The target was a STAS/SEC14 domain-containing protein from Myxococcota.

Target sequence: MALRARFQGHLDAAEGARAADAFAERLAEATPPVAVIFDVREMSGYDSGARKAWQERLWPLRKRIASIRLRGGTPIVRMGGTTLGMLLGIRVHTE

Starting antibody Fv, with heavy chain (HC) and light chain (LC) each numbered sequentially: VH: EVQLQQSGPELVKPGASVKISCKASGYDFTDSQMNWVKQSHGKNLEWIGLIRVYDGSTRYNQKFKGKATLTVDKSSRTAYMELLSLTSEDSAVYYCARGAIDVNFFAVWGAGTTVTVSS VL: DIQMTQTTSSLSASLGDRVTISCRASQDIKKMLHWYQQKPDGTVNLLIFYVSSLRSGVPSRFSGSGSGTDYSLTISNLEQEDIATYFCQQDNSSPLTFGGGTKLEIK

Predicted starting complex, target first:
């Protein structure tokens, strides 16, 4: 099963936490294994609190995730996504 | 929307058995697990066990092995709990509660079924 | 079995207050901790899963925190509809276990 999230602009800590809550609820309901796809083509950046919120929310559900793919992204955004995958123990593929 | 519809209240004598139903709608029933929870005296919640709908496999709280039997009927999208050899200690409200496969928080609860065991 | 303790069984507060409900596990539950609200009519709703994740549709005045053995649920700006009993539940180990509940009343 594939689960997608699309990001636009700058992701601050509060918005990042709300988005992470919504995604975690979808991930909990999804049939594993789940292929996660982050569309970051229009993402300009993120606060460190947003990345931390996503890591915290996905951690208890990490075994449901088979892979993470990043579509697009600036070097900073891509580093954020690969750091998230590393902290979850999940391989990240960039496109 | 996900809904769980439980059967109505039961007044039964000690030593009898009762079978409580929980009919599910609004989701893929086979891709879920049904939990059962006992509430005593309007207060204490105890997990009884779960049944995975796909394969009918069960896990029970050891306290309820021999007391409760969990089954499902996929065609009617109904989960059942049978309580055996009823005593006054079995008087409680019993809830069914749905979780996704291998997810052990309960996103949707039934309204509860009151079982009263009177001597 | 993992025992979940909510030492406060009943709590009175005023509208608009900030209240905190505590839940303690007998051993580390690795943030596998969820919160439920039971309304006076018996209706049970999931509020928070995995310590801090707010279920969609739950007001943002609800929040959760904690780690290890110590967890809490905070309700800011208390409203009349928040009259309920609140339960924590762990899923780190079988059997799944609940705290004894904290009944919240508005004075």

Nothing was measured in the lab; all structures and binding effects are model predictions.

## Step 1: HC 103 and LC 56

The mutations were V to T at HC position 103 and S to V at LC position 56. V103 had grazed target A28 and R64, while S56 had hydrogen-bonded to target E25 through backbone and side chain.

The variant likely bound far more loosely than the incumbent, the starting design, and was dropped. It had no reliable pose. Losing the serine hydroxyl may have mattered, but neither mutation was tested alone.

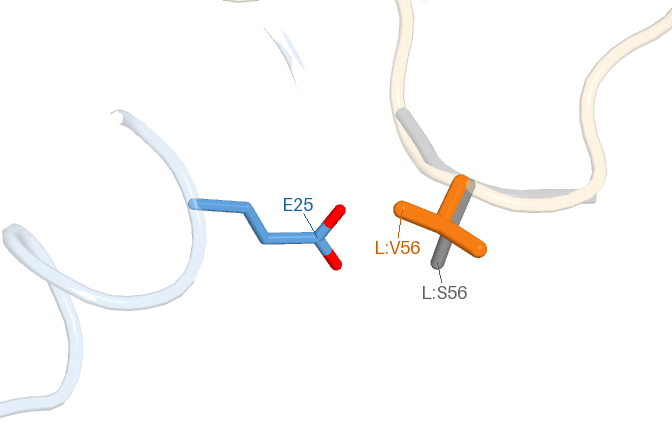
S to V at LC position 56, overlaid on the earlier pose near target E25, with the old side chain gray, the new orange and the target blue. Throughout, dashed lines are the polar contacts of just the one model drawn; the text follows the consensus of the predictions, so the two can differ.

## Step 2: HC 107

A to F at HC position 107, in CDR-H3, replaced a residue that had just reached target E29.

The predicted change in binding was a large increase, making this the incumbent. F107 packed against target A28 and E29, although HC F105 lost its packing on A28. The ring probably covered helix surface that a methyl group could not.

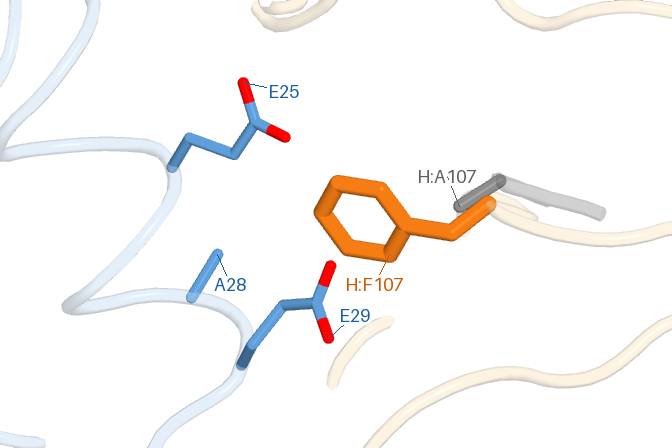
A to F at HC position 107, with target E25, A28 and E29.

## Step 3: LC 49 and 54

F to S at LC position 49 was paired with L to K at LC position 54. Framework residue F49 had rested on target A24 and E25, and the L54 backbone had hydrogen-bonded to target D21.

Predicted affinity fell sharply relative to the incumbent, and both were discarded. No convincing pose emerged. Removing the ring plausibly left a gap, though K54 could also have contributed.

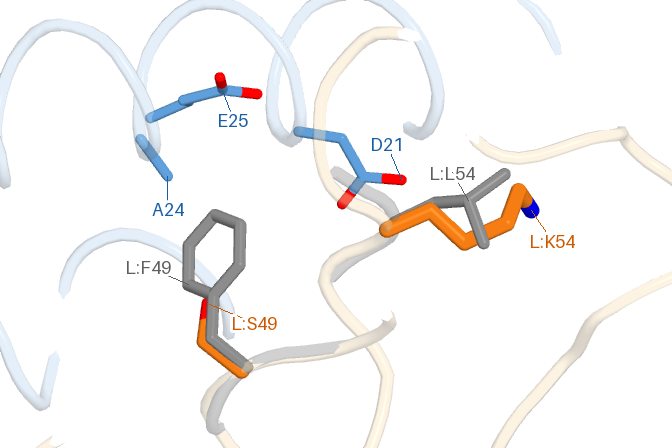
F to S at LC position 49 and L to K at 54, overlaid on the earlier pose by target D21, A24 and E25.

## Step 4: HC 101 and LC 49

This step combined I to K at HC position 101 with F to L at LC position 49. The I101 backbone had hydrogen-bonded to target R64, and F49 had packed on target A24 and E25.

The pair seemed to leave modelled affinity much lower, so the incumbent stayed. K101 kept the backbone bond, but L49 made no stable contact. Lost aromatic packing or a positive charge near R64 could each explain the result.

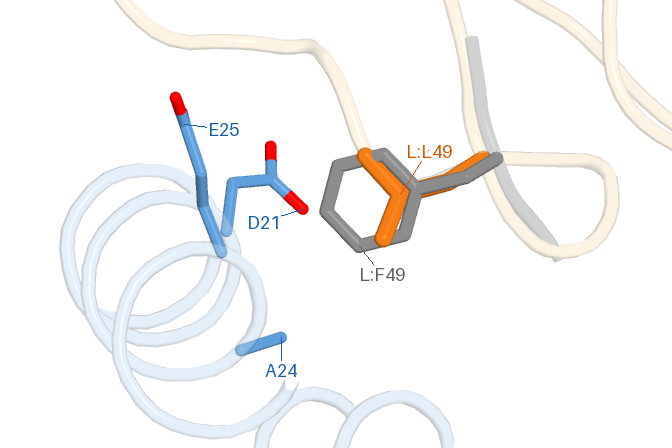
F to L at LC position 49, with target D21, A24 and E25.

## Step 5: HC 31 and LC 55

The mutations were D to N at HC position 31, in CDR-H1, and R to K at LC position 55, in CDR-L2. The old residues had lightly touched target T31 and E25, respectively.

This binder was expected to bind more avidly and became the incumbent. N31 packed on T31, K55 packed and formed a salt bridge with E25, and HC F105 regained target A28. Better charge pairing may have helped, but the credit could not be divided.

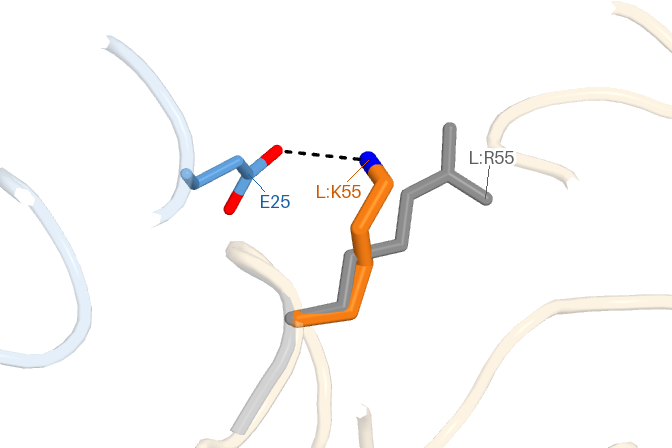
R to K at LC position 55, with target E25.

## Step 6: HC 98 and LC 53

R to K at HC position 98 came with S to G at LC position 53. R98 had formed a salt bridge with target E29, and S53 a hydrogen bond with target D21.

Binding was likely far looser, and neither was kept. K98 only brushed E29, and G53 only brushed target D21 and R57. Keeping the charge had not preserved the bridge, and glycine had no hydroxyl; either loss may have been costly.

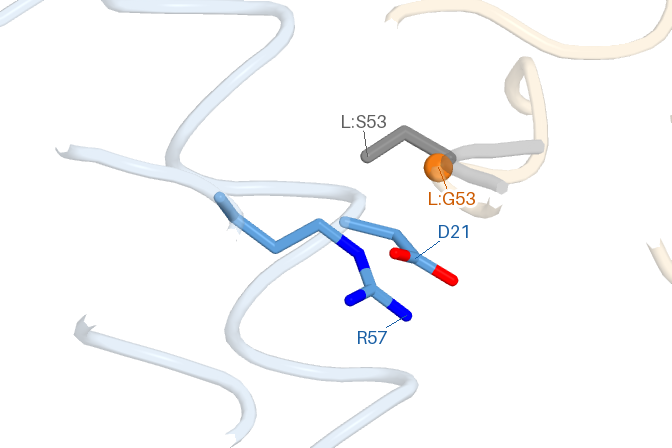
S to G at LC position 53, with target D21 and R57.

## Step 7: LC 52

S to N at LC position 52 changed a CDR-L2 residue in marginal contact with target D21 and R57.

The model showed essentially no change in binding, and the incumbent stood. N52 skimmed the same residues and target E56, its amide apparently finding no firm partner.

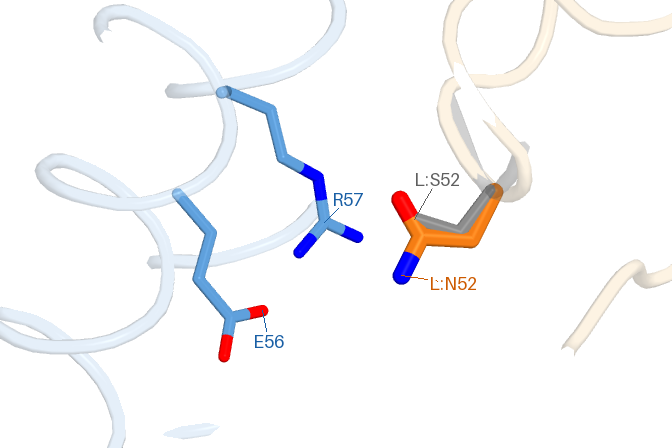
S to N at LC position 52, with target E56 and R57.

## Step 8: LC 53

S to E at LC position 53 replaced the serine hydrogen-bonded to target D21.

Against the incumbent, computed affinity dropped steeply, and serine stayed. The pose was uncertain. A longer, negatively charged side chain probably suited the space beside D21 poorly.

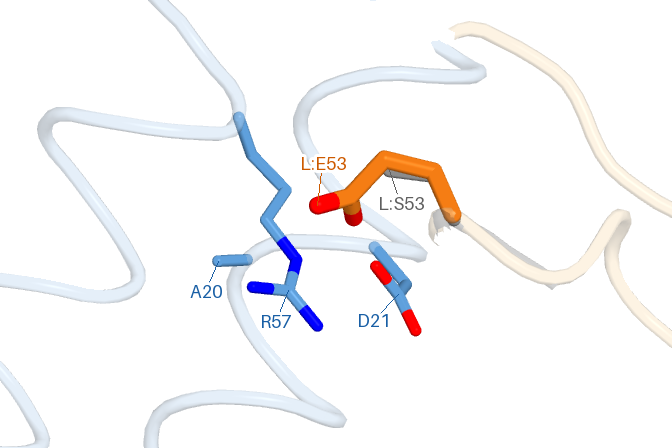
S to E at LC position 53, overlaid on the earlier pose by target A20, D21 and R57.

## Step 9: LC 52

S to V at LC position 52 altered the serine that had grazed target D21 and R57.

Valine appeared to leave predicted affinity higher and joined the incumbent. It packed on target E56 and R57, while HC A100 gained packing on target E29. Charged side chains have nonpolar stems, which probably suited valine better than serine or asparagine.

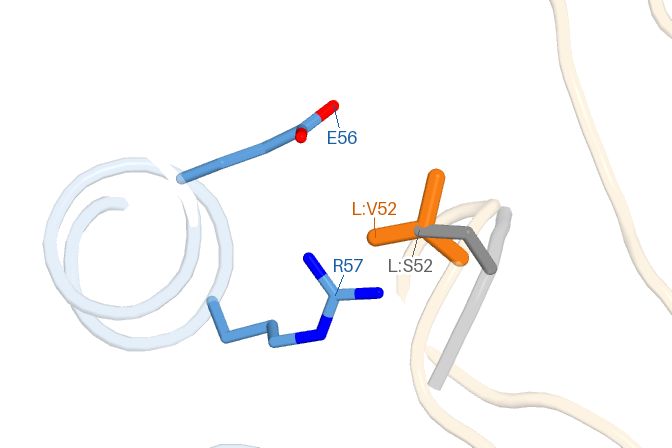
S to V at LC position 52, with target E56 and R57.

## Step 10: HC 98 and LC 54

R to N at HC position 98 was combined with L to R at LC position 54. R98 had made the salt bridge to target E29, and L54 the backbone bond to target D21.

The variant was expected to bind far less avidly and was set aside. It lacked a dependable pose. Asparagine could not form a salt bridge, but R54 may have shared responsibility.

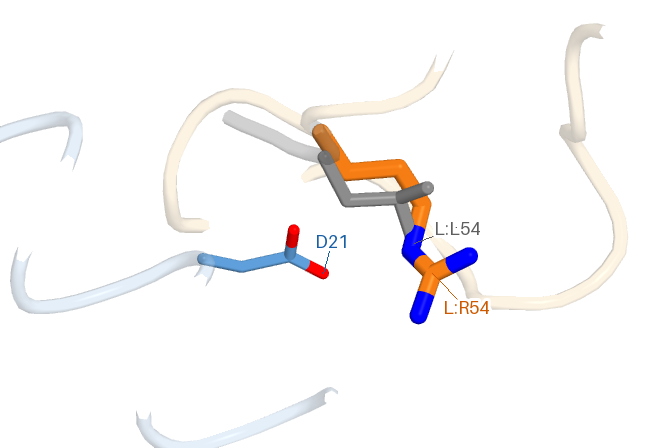
L to R at LC position 54, with target D21.

## Step 11: HC 100

A to G at HC position 100 removed the methyl group of a CDR-H3 residue packed on target E29.

Binding was likely on par with the incumbent, which was retained. G100 had only slight contact with target A28, suggesting that the alanine's packing had contributed little.

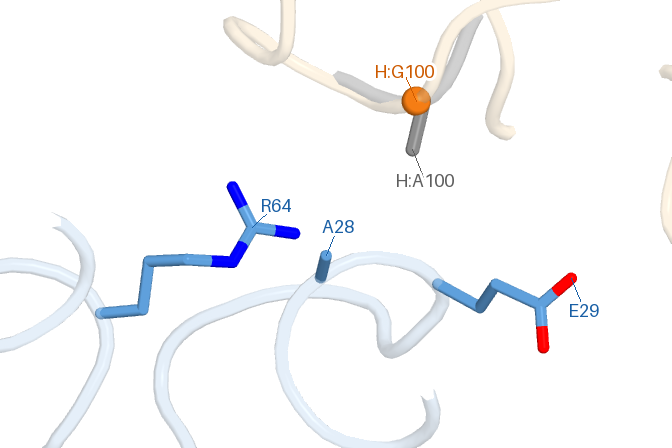
A to G at HC position 100, with target A28, E29 and R64.

## Step 12: HC 105

F to Q at HC position 105 replaced a CDR-H3 ring lying against target A28.

The computed effect was a large decrease in binding, so F105 remained. Q105 hardly reached A28, HC V103 lost its packing there, and LC S53 lost its bond to target D21. The ring may have both covered the alanine and steadied other contacts.

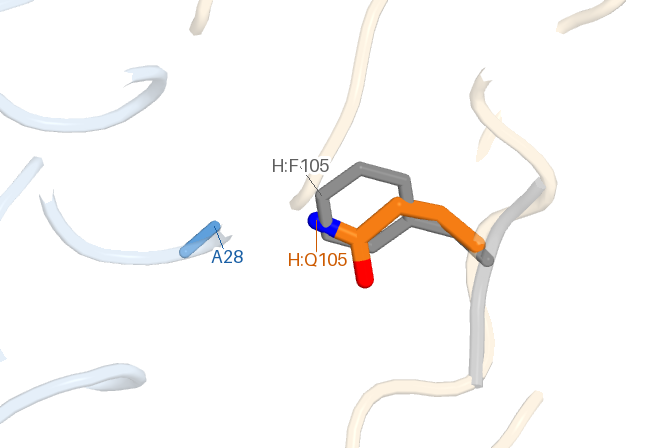
F to Q at HC position 105, with target A28.

## Step 13: HC 28 and LC 49

The mutations were D to V at HC position 28 and F to Y at LC position 49. HC D28 had brushed target T31, and F49 had packed on target A24 and E25.

Predicted affinity fell far below the incumbent's, and both were rejected. Y49 packed on E25 and hydrogen-bonded to the backbone of target D21 and E25, while HC N31 bonded to T31. However, V28 had no lasting contact, and HC F105 lost target A28. The new bonds apparently did not compensate, though neither mutation could be singled out.

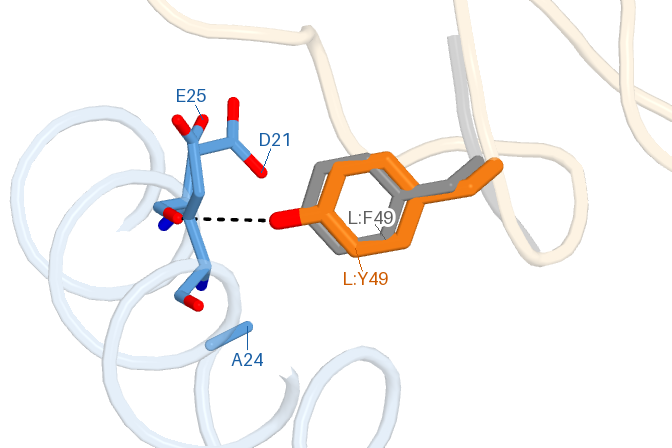
F to Y at LC position 49, with target D21, A24 and E25.

## Step 14: HC 31 and 100

N to Q at HC position 31 accompanied A to K at HC position 100. N31 had by then only grazed target T31, and A100 had packed on target E29.

Together they seemed to leave modelled affinity lower, and the incumbent held. Q31 still grazed T31, K100 packed on E29 and bonded to its backbone, and LC K31 gained a salt bridge with target E56. Those gains were perhaps outweighed by losing HC F105 on target A28 and LC S53 on target D21.

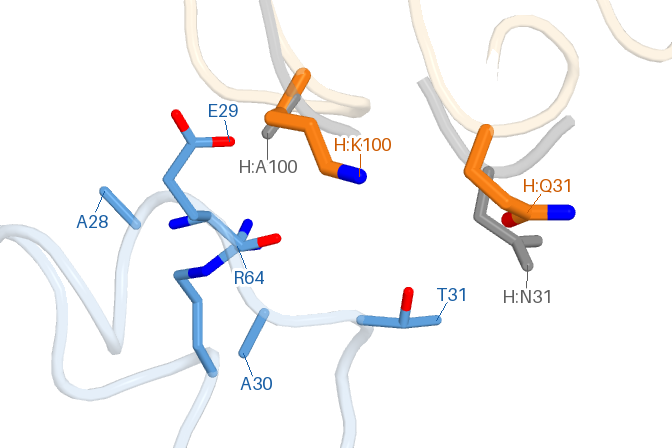
A to K at HC position 100 and N to Q at 31, with target A28, E29, T31 and R64.

## Step 15: LC 53

S to R at LC position 53 again replaced the hydrogen-bond partner of target D21.

The binder was predicted to bind much less avidly, and the mutation was dropped. No trustworthy pose was found. With both charges faring poorly, the site seemed to need a small hydroxyl-bearing residue.

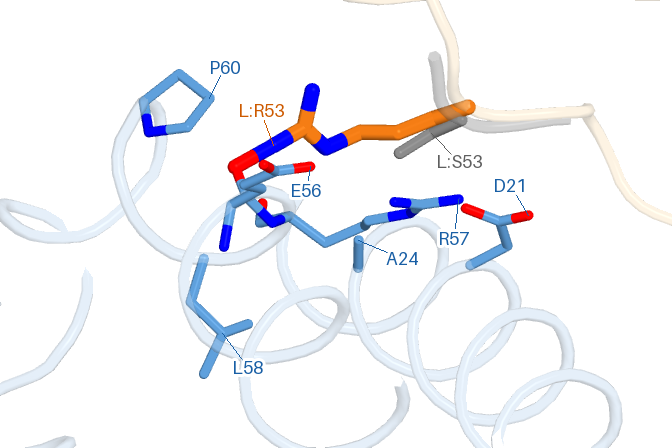
S to R at LC position 53, overlaid on the earlier pose by target D21, E56 and R57.

## Step 16: LC 49

F to W at LC position 49 enlarged the ring packed on target A24 and E25.

The variant was likely a far looser binder, and phenylalanine stayed. W49 additionally reached target A28 and L61, but HC V103 and F105 lost A28, and LC S53 lost target D21. The larger ring probably crowded out its neighbors.

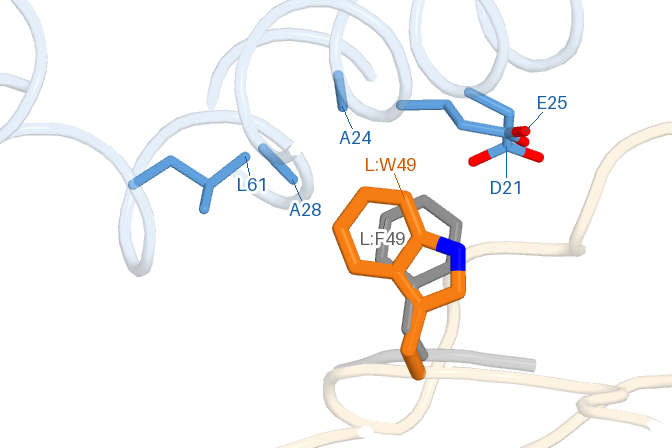
F to W at LC position 49, with target D21, A24, E25, A28 and L61.

## What the predictions favored

The best design carried D to N at HC position 31, A to F at HC position 107, S to V at LC position 52 and R to K at LC position 55. It had a confidently modelled interface and was predicted to bind far better than the start.

Final sequence: VH: EVQLQQSGPELVKPGASVKISCKASGYDFTNSQMNWVKQSHGKNLEWIGLIRVYDGSTRYNQKFKGKATLTVDKSSRTAYMELLSLTSEDSAVYYCARGAIDVNFFFVWGAGTTVTVSS VL: DIQMTQTTSSLSASLGDRVTISCRASQDIKKMLHWYQQKPDGTVNLLIFYVVSLKSGVPSRFSGSGSGTDYSLTISNLEQEDIATYFCQQDNSSPLTFGGGTKLEIK

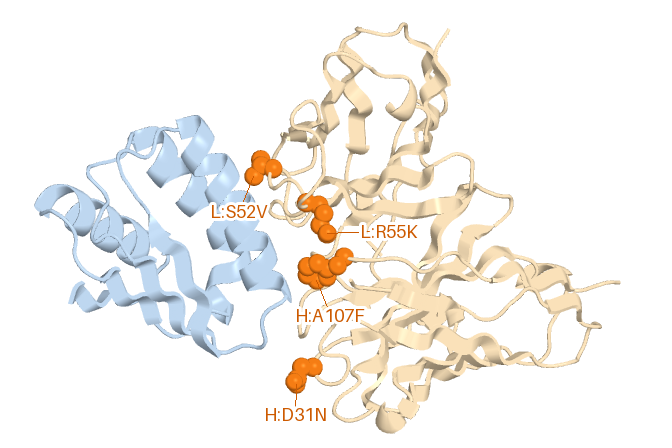
The final complex, with the target pale blue, the binder pale orange and the mutated side chains as orange spheres.

The predictions favored nonpolar packing on the target's helices: HC F105 and F107 over A28, LC F49 on A24 and E25, and LC V52 against E56 and R57. They also favored a small hydroxyl at LC 53 for target D21. Salt bridges from HC R98 to target E29 and LC K55 to target E25, and the LC S56 bonds to E25, appeared worth keeping, though these positions were only changed in pairs. LC Y50 on target P60 and L61 went untested, and the HC 101 and LC 54 backbones bonded to target R64 and D21.

The model disfavored long, charged residues at LC 53, glutamine at HC 105 and every variant that replaced LC F49. New contacts were best avoided when they cost both the packing on target A28 and the serine bond to D21.